Q: What surface of the target does the binder cover?

A: The target is the ribosomal processing cysteine protease Prp from Eubacteriales, and the binder, a nanobody, covers a helical stretch and the neighboring strands. All structures and outcomes here are computed, and none is measured.

Q: The starting sequences follow, numbered sequentially rather than by an antibody scheme.

Target: MTKITYTEGGVIFSGHADNPIVCHAISAISQMVANYVADNNWGSVLLADGYLEIRDVNEKYCGNDLFKAMSKALEDIEEEYPGNVKIEYR

Binder: QVQLQESGGGLVQAGGSLRLSCTASGRTSRLATTGWFRQAPGKEREFVATVVRNTDRTDYADSVKGRFTISRDNAKNTVYLQMNSLKPEDTAVYYCAADHYPYTRLPEDWDYWGQGTQVTVSS

A model of the two together, with the target as the first chain:
């Protein structure tokens, strides 16, 4: 199961989905957003094995079109594969 | 794609209570947060309270903490604002708002807005 944890300053992706289609879909979305954030210096990215954290995102970027698109895509994946993804809010 | 309808506004004396309702319709499955803003005449729209989807995580403006409570009835797609110990300075048009990102901070970043409901608190 991939756990997606929203925080006030970003989002954390941890674990892995057993279904490889779900795992690759989440990786594509999360890496795209993390790279965009890092390339634009909107925040920080922490990578470890089975762990990706986007953090310290300034509030003027939180809730922008990129983060909204990410959130909508992740909700769609959770709805289609509810045993593979869990979305939490901290 | 998402429509929000407020109800429950009205005239109340200082110290009284009102309960506002916001019912969401349309494609609501991708909404992450619902909240309340208010706007007094001649002032900018200000944050009041939010509740994050499928959780009891809430946040409040300092001016309403301890007096207002936001809650959610998922079966009805409805969010409530219980307003207790009302003061004349709470007089405003109250707007329901909703967004796809759970921690949207700035009013201009919220995608969906209701038409507003008037709350008037007399002294």
């Amino acid at each position: 199961m991939t756990k997606i944890t929203y925080t006030e300053g970003g989002v954390i992706f941890s674990g892995h989905a057993d279904n490889p289609i779900v795992c690759h879909a989440i990786s594509a979305i999360s890496q795209m957003v993390a790279n965009y954030v890092a390339d634009n210096n909107w925040g920080s990215v922490l990578l470890a094995d089975g762990y990706l954290e986007i953090r310290d995102v300034n509030e003027k970027y939180c809730g922008n079109d990129l983060f909204k698109a990410m959130s909508k895509a992740l909700e769609d994946i959770e709805e289609e594969y509810p045993g593979n993804v869990k979305i939490e809010y901290r | 794609q998402v429509q929000l309808q407020e109800s429950g506004g009205g005239l109340v004396q200082a110290g009284g209570s009102l309960r506002l309702s916001c019912t969401a319709s349309g494609r609501t499955s991708r909404l992450a947060t619902t909240g309340w803003f208010r706007q007094a005449p001649g002032k900018e729209r200000e944050f009041v309270a939010t509740v994050v989807r499928n959780t009891d995580r809430t946040d409040y403006a300092d001016s309403v903490k301890g007096r207002f409570t936001i809650s959610r009835d998922n079966a009805k797609n409805t969010v409530y604002l219980q307003m207790n110990s009302l003061k004349p300075e709470d007089t405003a048009v109250y707007y329901c708002a909703a967004d796809h990102y759970p921690y949207t901070r700035l009013p201009e970043d919220w995608d969906y807005w209701g038409q507003g409901t008037q709350v008037t608190v007399s002294s």

How is each design judged?

A: Against the reference, the best design so far. Swapped residues always belong to the binder, and the residues they touch belong to the target.

Q: What do D99V, Y103F and R105K do in CDR3? D99 forms a salt bridge with K68, and R105 grazes E59. Y103 lies against Y6, T7 and E8 and hydrogen-bonds to the R90 backbone.

A: Predicted binding is weaker. V99 hardly reaches K68, F103 trades the hydrogen bond for contact with Y89, and K105 finds no lasting partner. The lost salt bridge may matter, but no swap is isolated.

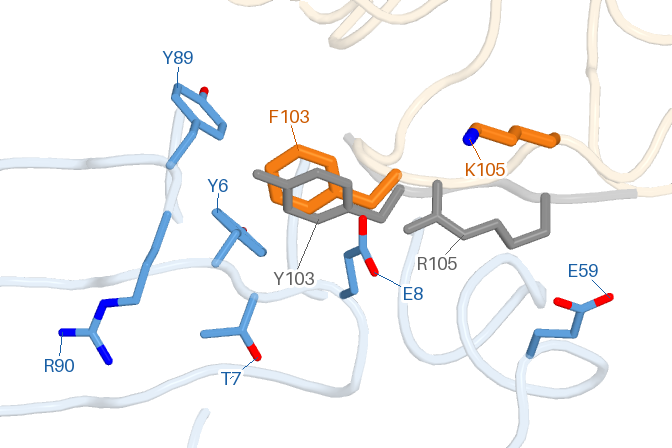
Y103F and R105K near target Y6, E8, E59 and Y89, with old side chains gray, new ones orange and target residues blue. Each close-up shows one of several predicted models, with close polar atoms joined by dashes; the text counts only contacts that most of the models share.

Q: CDR3's T104 rests on G63. What about T104L?

A: The modelled interface improves, making this the reference. L104 only brushes C62, G63 and K68, while binder R30 shifts toward target E75 and E79 and binder R53 loses its salt bridge. Leucine may suit this patch by being less polar, though such light contacts explain little.

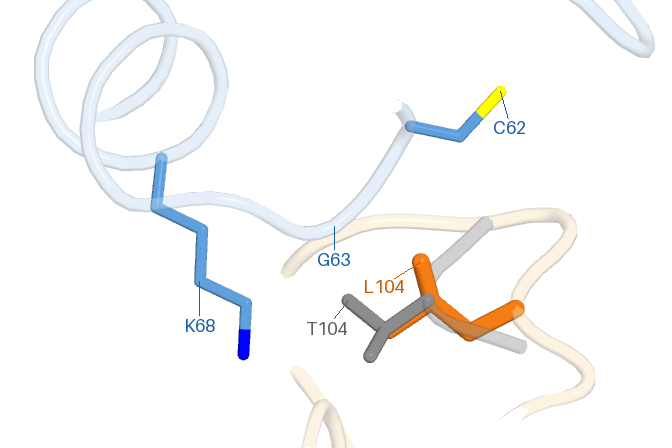
T104L beside target C62, G63 and K68.

Q: And D109H? This CDR3 aspartate touches G63 and hydrogen-bonds to K68 through its own backbone.

A: Predicted binding is about the same, so the reference stays. H109 keeps both contacts, reaches K60 and N64, and hydrogen-bonds to the K60 backbone. The aspartate's charge seems dispensable, and extra contacts bring no evident gain.

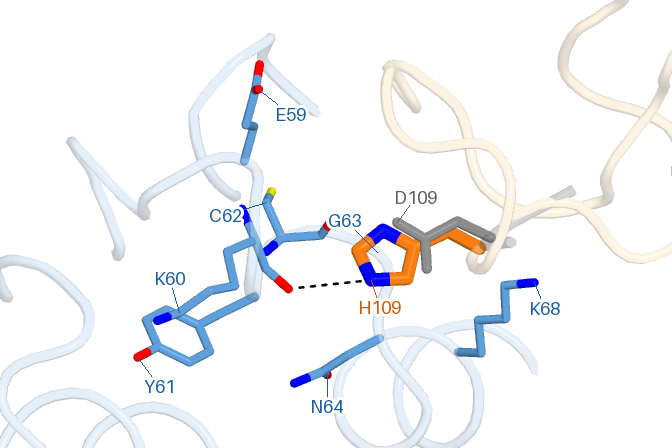
D109H near target K60, G63, N64 and K68.

Q: In CDR1, R30 pairs with E75 and E79, while CDR3's Y101 nestles against Y6, F67, K68 and S71. How do R30K and Y101D fare?

A: The design is predicted to bind far more weakly, and it cannot be placed reliably on the target. Burying a charge among aromatic rings is probably costly, although R30K may contribute.

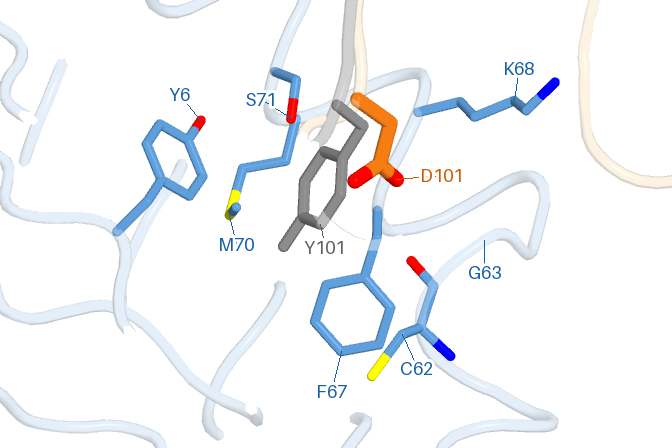
Y101D with target Y6, F67, K68 and S71.

Q: What follows from R53I, Y103H and R105N? CDR2's R53 skims Y89 and R105 skims E59. Y103 contacts T7 and E8 and bonds to the R90 backbone.

A: The modelled interface deteriorates sharply. Yet all three replacements keep those contacts, which leaves the drop unexplained. Removing two positive charges near acidic residues, or shrinking the ring at 103, could be responsible.

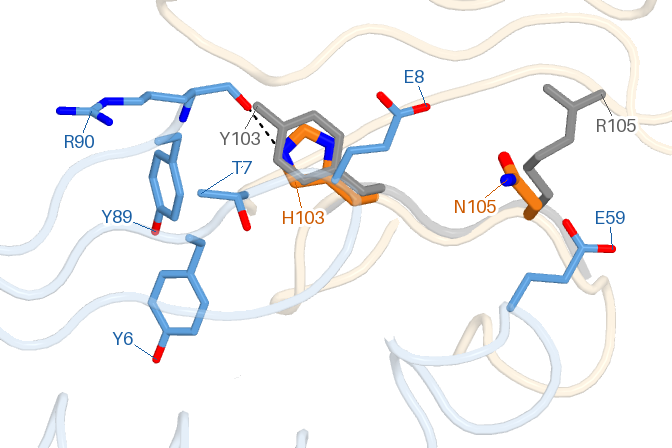
Y103H and R105N near target T7, E8, E59 and R90.

Q: What about Y103Q alone, replacing that same ring against T7, E8 and R90?

A: Predicted binding is much weaker. Q103 touches only E8, and the hydrogen bond is gone. A flexible, polar side chain apparently cannot replace a broad ring lying along this strand.

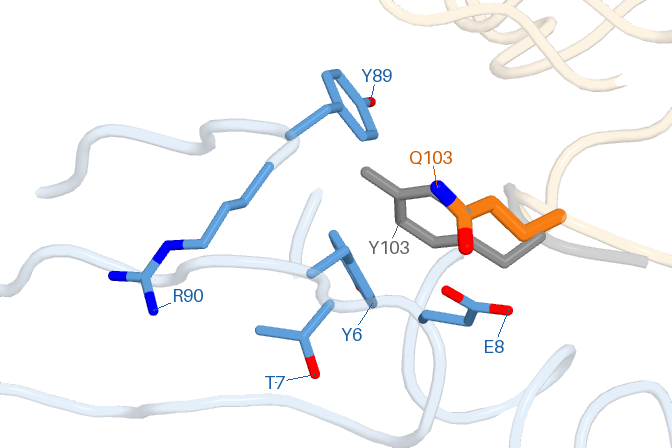
Y103Q near target T7, E8 and R90.

Q: Suppose Y103F comes with L106R. Y103 has the same partners, and L106, also in CDR3, leans on E59 and K60.

A: This design is predicted to bind more tightly and becomes the reference. F103 lies against Y6, T7, E8 and Y89, without the R90 hydrogen bond. R106 keeps the leucine's contacts and bonds to the K60 backbone, and binder R53 regains its salt bridge with target E75. Either swap could drive the gain, but the tyrosine hydroxyl looks unnecessary. Y103F also appeared in the weaker first design, where its companions may have been the problem.

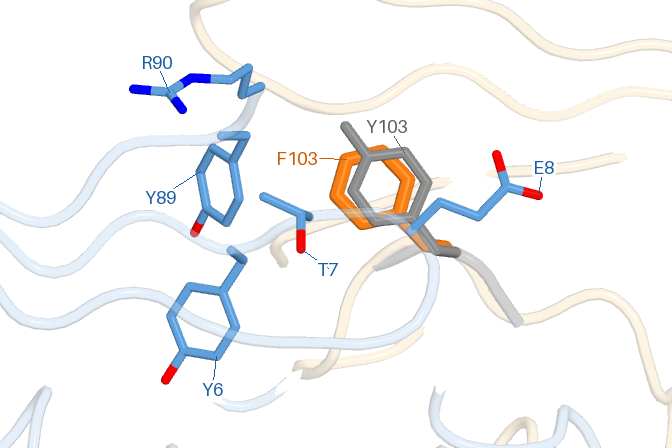
Y103F among target Y6, T7, E8, Y89 and R90.

Q: Besides pairing with E75, R53 now lies against Y89 and hydrogen-bonds to it. What does R53K do?

A: The modelled interface holds roughly level, and the reference stands. K53 loses both bonds and merely grazes Y89, suggesting that those bonds contribute little overall.

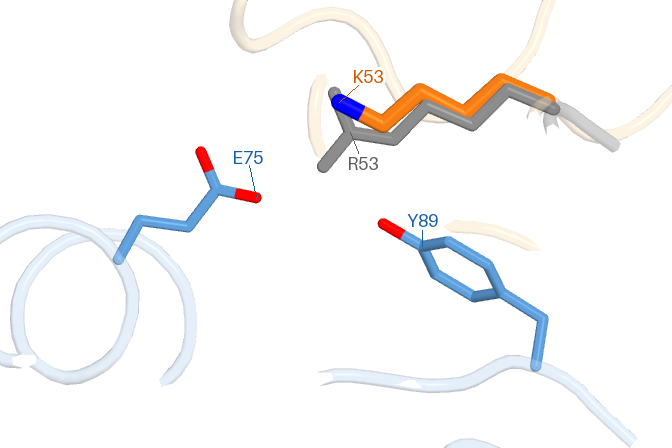
R53K near target E75 and Y89.

Q: How about R57S, Y101V and P102Q? CDR2's R57 pairs with E8 and bonds to the R90 backbone. Y101 meets Y6, F67, K68 and S71, and its neighbor P102 meets Y6 and Y89.

A: Predicted binding is far weaker, with no trustworthy model of the complex. A charge, an aromatic ring and a loop-stiffening proline disappear together, and any of these losses might account for it.

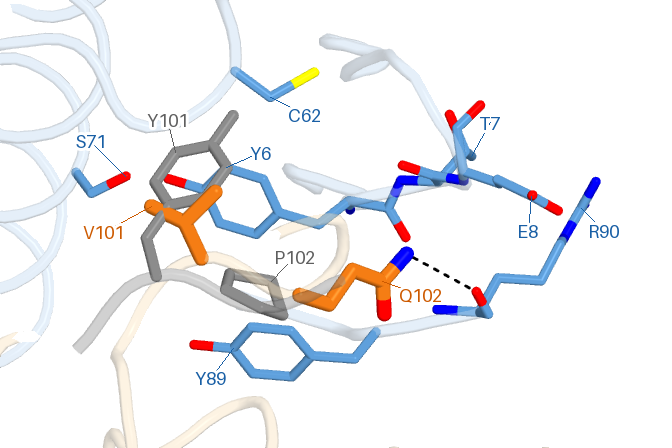
Y101V and P102Q near target Y6, S71 and Y89.

Q: What happens with R53L and F103L? R53 engages E75 and Y89, while F103 spans Y6, T7, E8 and Y89.

A: The modelled interface deteriorates greatly. L53 makes no persistent contact, and L103 reaches only Y6 and T7. Since lysine at 53 loses bonds harmlessly, the missing ring is a plausible cause, though lysine also keeps a charge that leucine lacks.

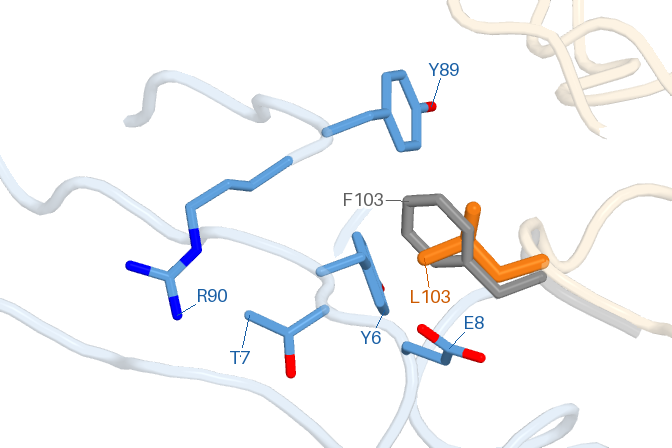
F103L near target Y6, T7, E8 and Y89.

Q: CDR1's A32 and CDR2's T55 both touch Y89, and R53 engages E75 and Y89. What do A32L, R53K and T55G give?

A: Predicted binding is stronger, and all three carry forward in the new reference. L32 reaches Y6 and E75, and K53 pairs with E75. G55 has no stable contact, but binder N54 now meets target Y89. Leucine may fill space that alanine left open, and glycine may let CDR2 settle. R53K was neutral alone, which points toward the other swaps without separating them.

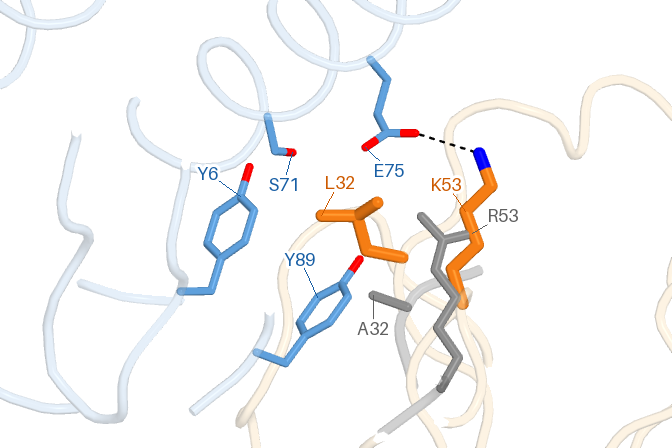
A32L and R53K near target Y6, E75 and Y89.

Q: R30 now lies along K72 and pairs with D76, and P102 sits against Y6 and Y89. What about R30K with P102G?

A: The design is predicted to bind much more weakly, and its placement is uncertain. Glycine removes the proline's ring and loosens the backbone, which could disorder CDR3. R30K again clouds the attribution.

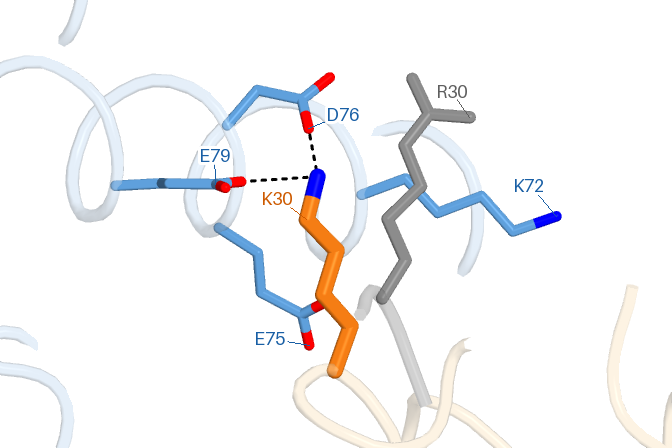
R30K near target K72, E75, D76 and E79.

Q: And L32V, where leucine touches Y6 and E75?

A: Predicted binding hardly changes, and leucine stays. V32 keeps E75 but loses Y6, so a smaller branched side chain seems sufficient.

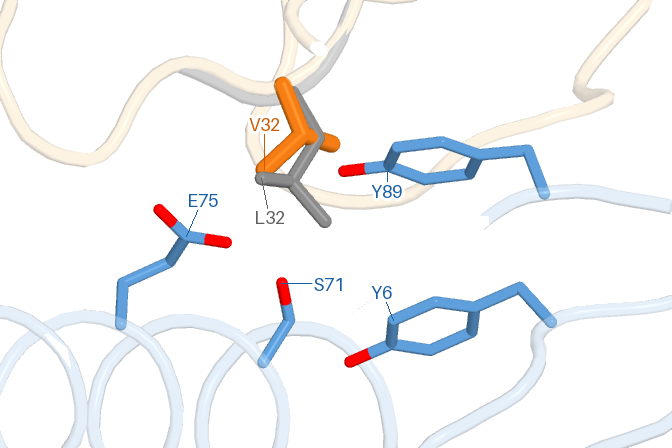
L32V near target Y6 and E75.

Q: Consider R30K, V52S and H100E. R30 contacts K72 and D76, and CDR2's V52 rests on Y89. CDR3's H100 touches K72 and bonds to S71 through its own backbone.

A: The modelled interface deteriorates severely, and no dependable arrangement emerges. Serine gives up a nonpolar contact, and glutamate may be repelled by target E75 and D76. Every design with R30K has fared this way, but always alongside other substantial swaps.

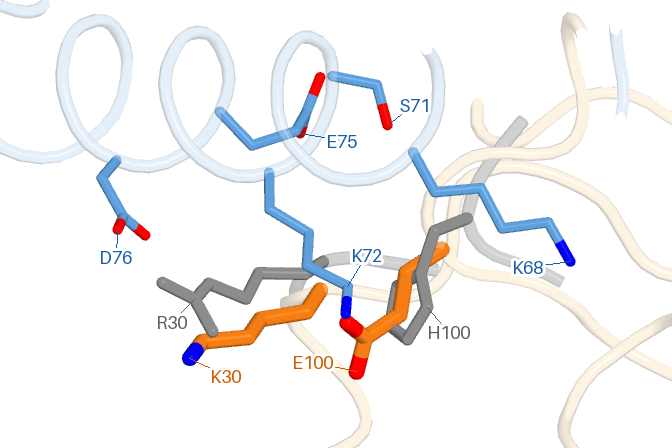
H100E and R30K near target S71, K72 and D76, with the variant laid onto the earlier design's pose.

Q: What do R30S and L32A do, given R30 on K72 and D76, and L32 on Y6 and E75?

A: Predicted binding is weaker. S30 just brushes E75, and A32 just brushes Y89. Shortening both side chains probably loosens CDR1's hold, removing a salt bridge and nonpolar bulk together.

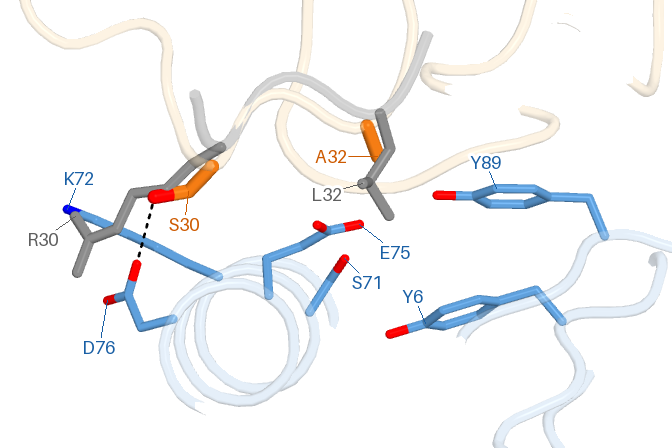
L32A and R30S near target Y6, K72, E75 and D76.

Q: How do R57H and D109E fare? R57 bonds to E8 and the R90 backbone, while D109 contacts G63 and, through its backbone, K68.

A: This design is predicted to bind more weakly. H57 lies against Y89 but loses both of the arginine's bonds, and E109 keeps only the backbone bond. Because 109 tolerated histidine earlier, R57H is the likelier cause, though that is unproven.

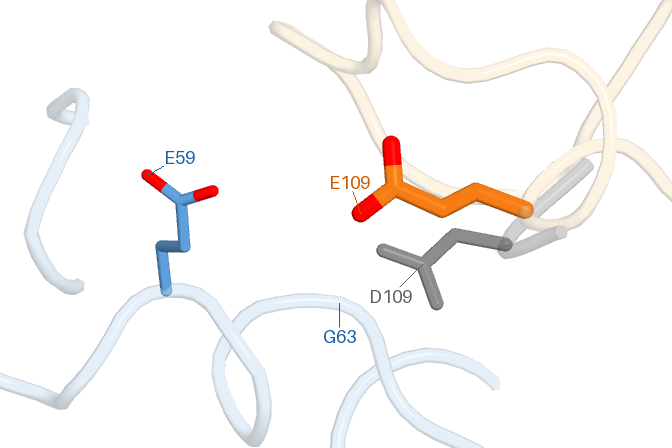
D109E near target E59 and G63.

Q: What about R30I, L32M and Y101D? R30 meets K72 and D76, L32 meets Y6 and E75, and Y101 sits against Y6, C62 and F67.

A: Predicted binding is far weaker, and the models give no reliable placement. This echoes the earlier design with Y101D, again suggesting that a charge suits this nonpolar patch poorly, although the CDR1 swaps may contribute.

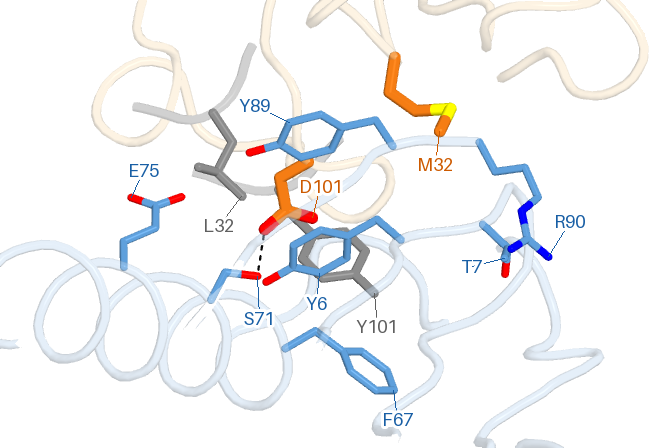
Y101D and L32M near target Y6, F67 and E75.

Q: And R30S with D99V and R105K? R30 pairs with D76, D99 pairs with K68, and R105 grazes E59.

A: The modelled interface deteriorates. S30 has no lasting partner, V99 touches K68 without a salt bridge, and binder L32 loses its contacts. K105 pairs with E8, but that apparently cannot offset the losses.

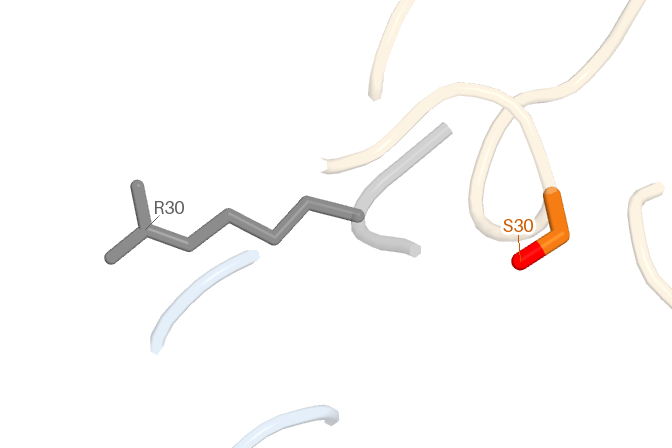
R30S, with the old binder laid onto the new pose and no target residue close enough to be drawn.

Q: Which design is best overall?

A: The one carrying A32L, R53K, T55G, Y103F, T104L and L106R. It is predicted to bind far more tightly than the starting nanobody, and its interface is modelled with confidence.

Final binder: QVQLQESGGGLVQAGGSLRLSCTASGRTSRLLTTGWFRQAPGKEREFVATVVKNGDRTDYADSVKGRFTISRDNAKNTVYLQMNSLKPEDTAVYYCAADHYPFLRRPEDWDYWGQGTQVTVSS

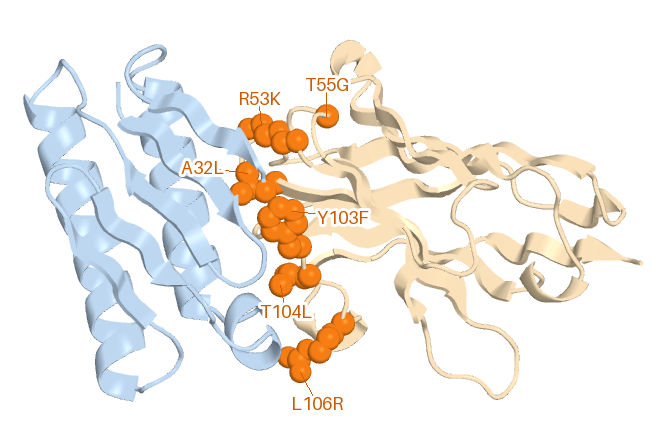
The whole final complex, with the target pale blue, the binder pale orange and side chains that differ from the start as orange spheres.

Q: What does this target want from a binder?

A: The predictions favor an aromatic core in CDR3: binder Y101 against target Y6, C62 and F67, P102 against Y6 and Y89, and phenylalanine or tyrosine at 103 along the Y6 strand. They also favor leucine at 104, and accept leucine or valine at 32.

Around that core they favor complementary charges: binder R30 by target D76, lysine or arginine at 53 by E75, R57 by E8, and D99 by K68. Binder D111 also pairs with K68 but was never varied. G55 and R106 belong to improved designs, with their separate contributions unknown, and 109 tolerates histidine.

The predictions disfavor losing the ring at 103 and, on evidence from combined swaps only, replacing Y101 or P102 or stripping those charged partners.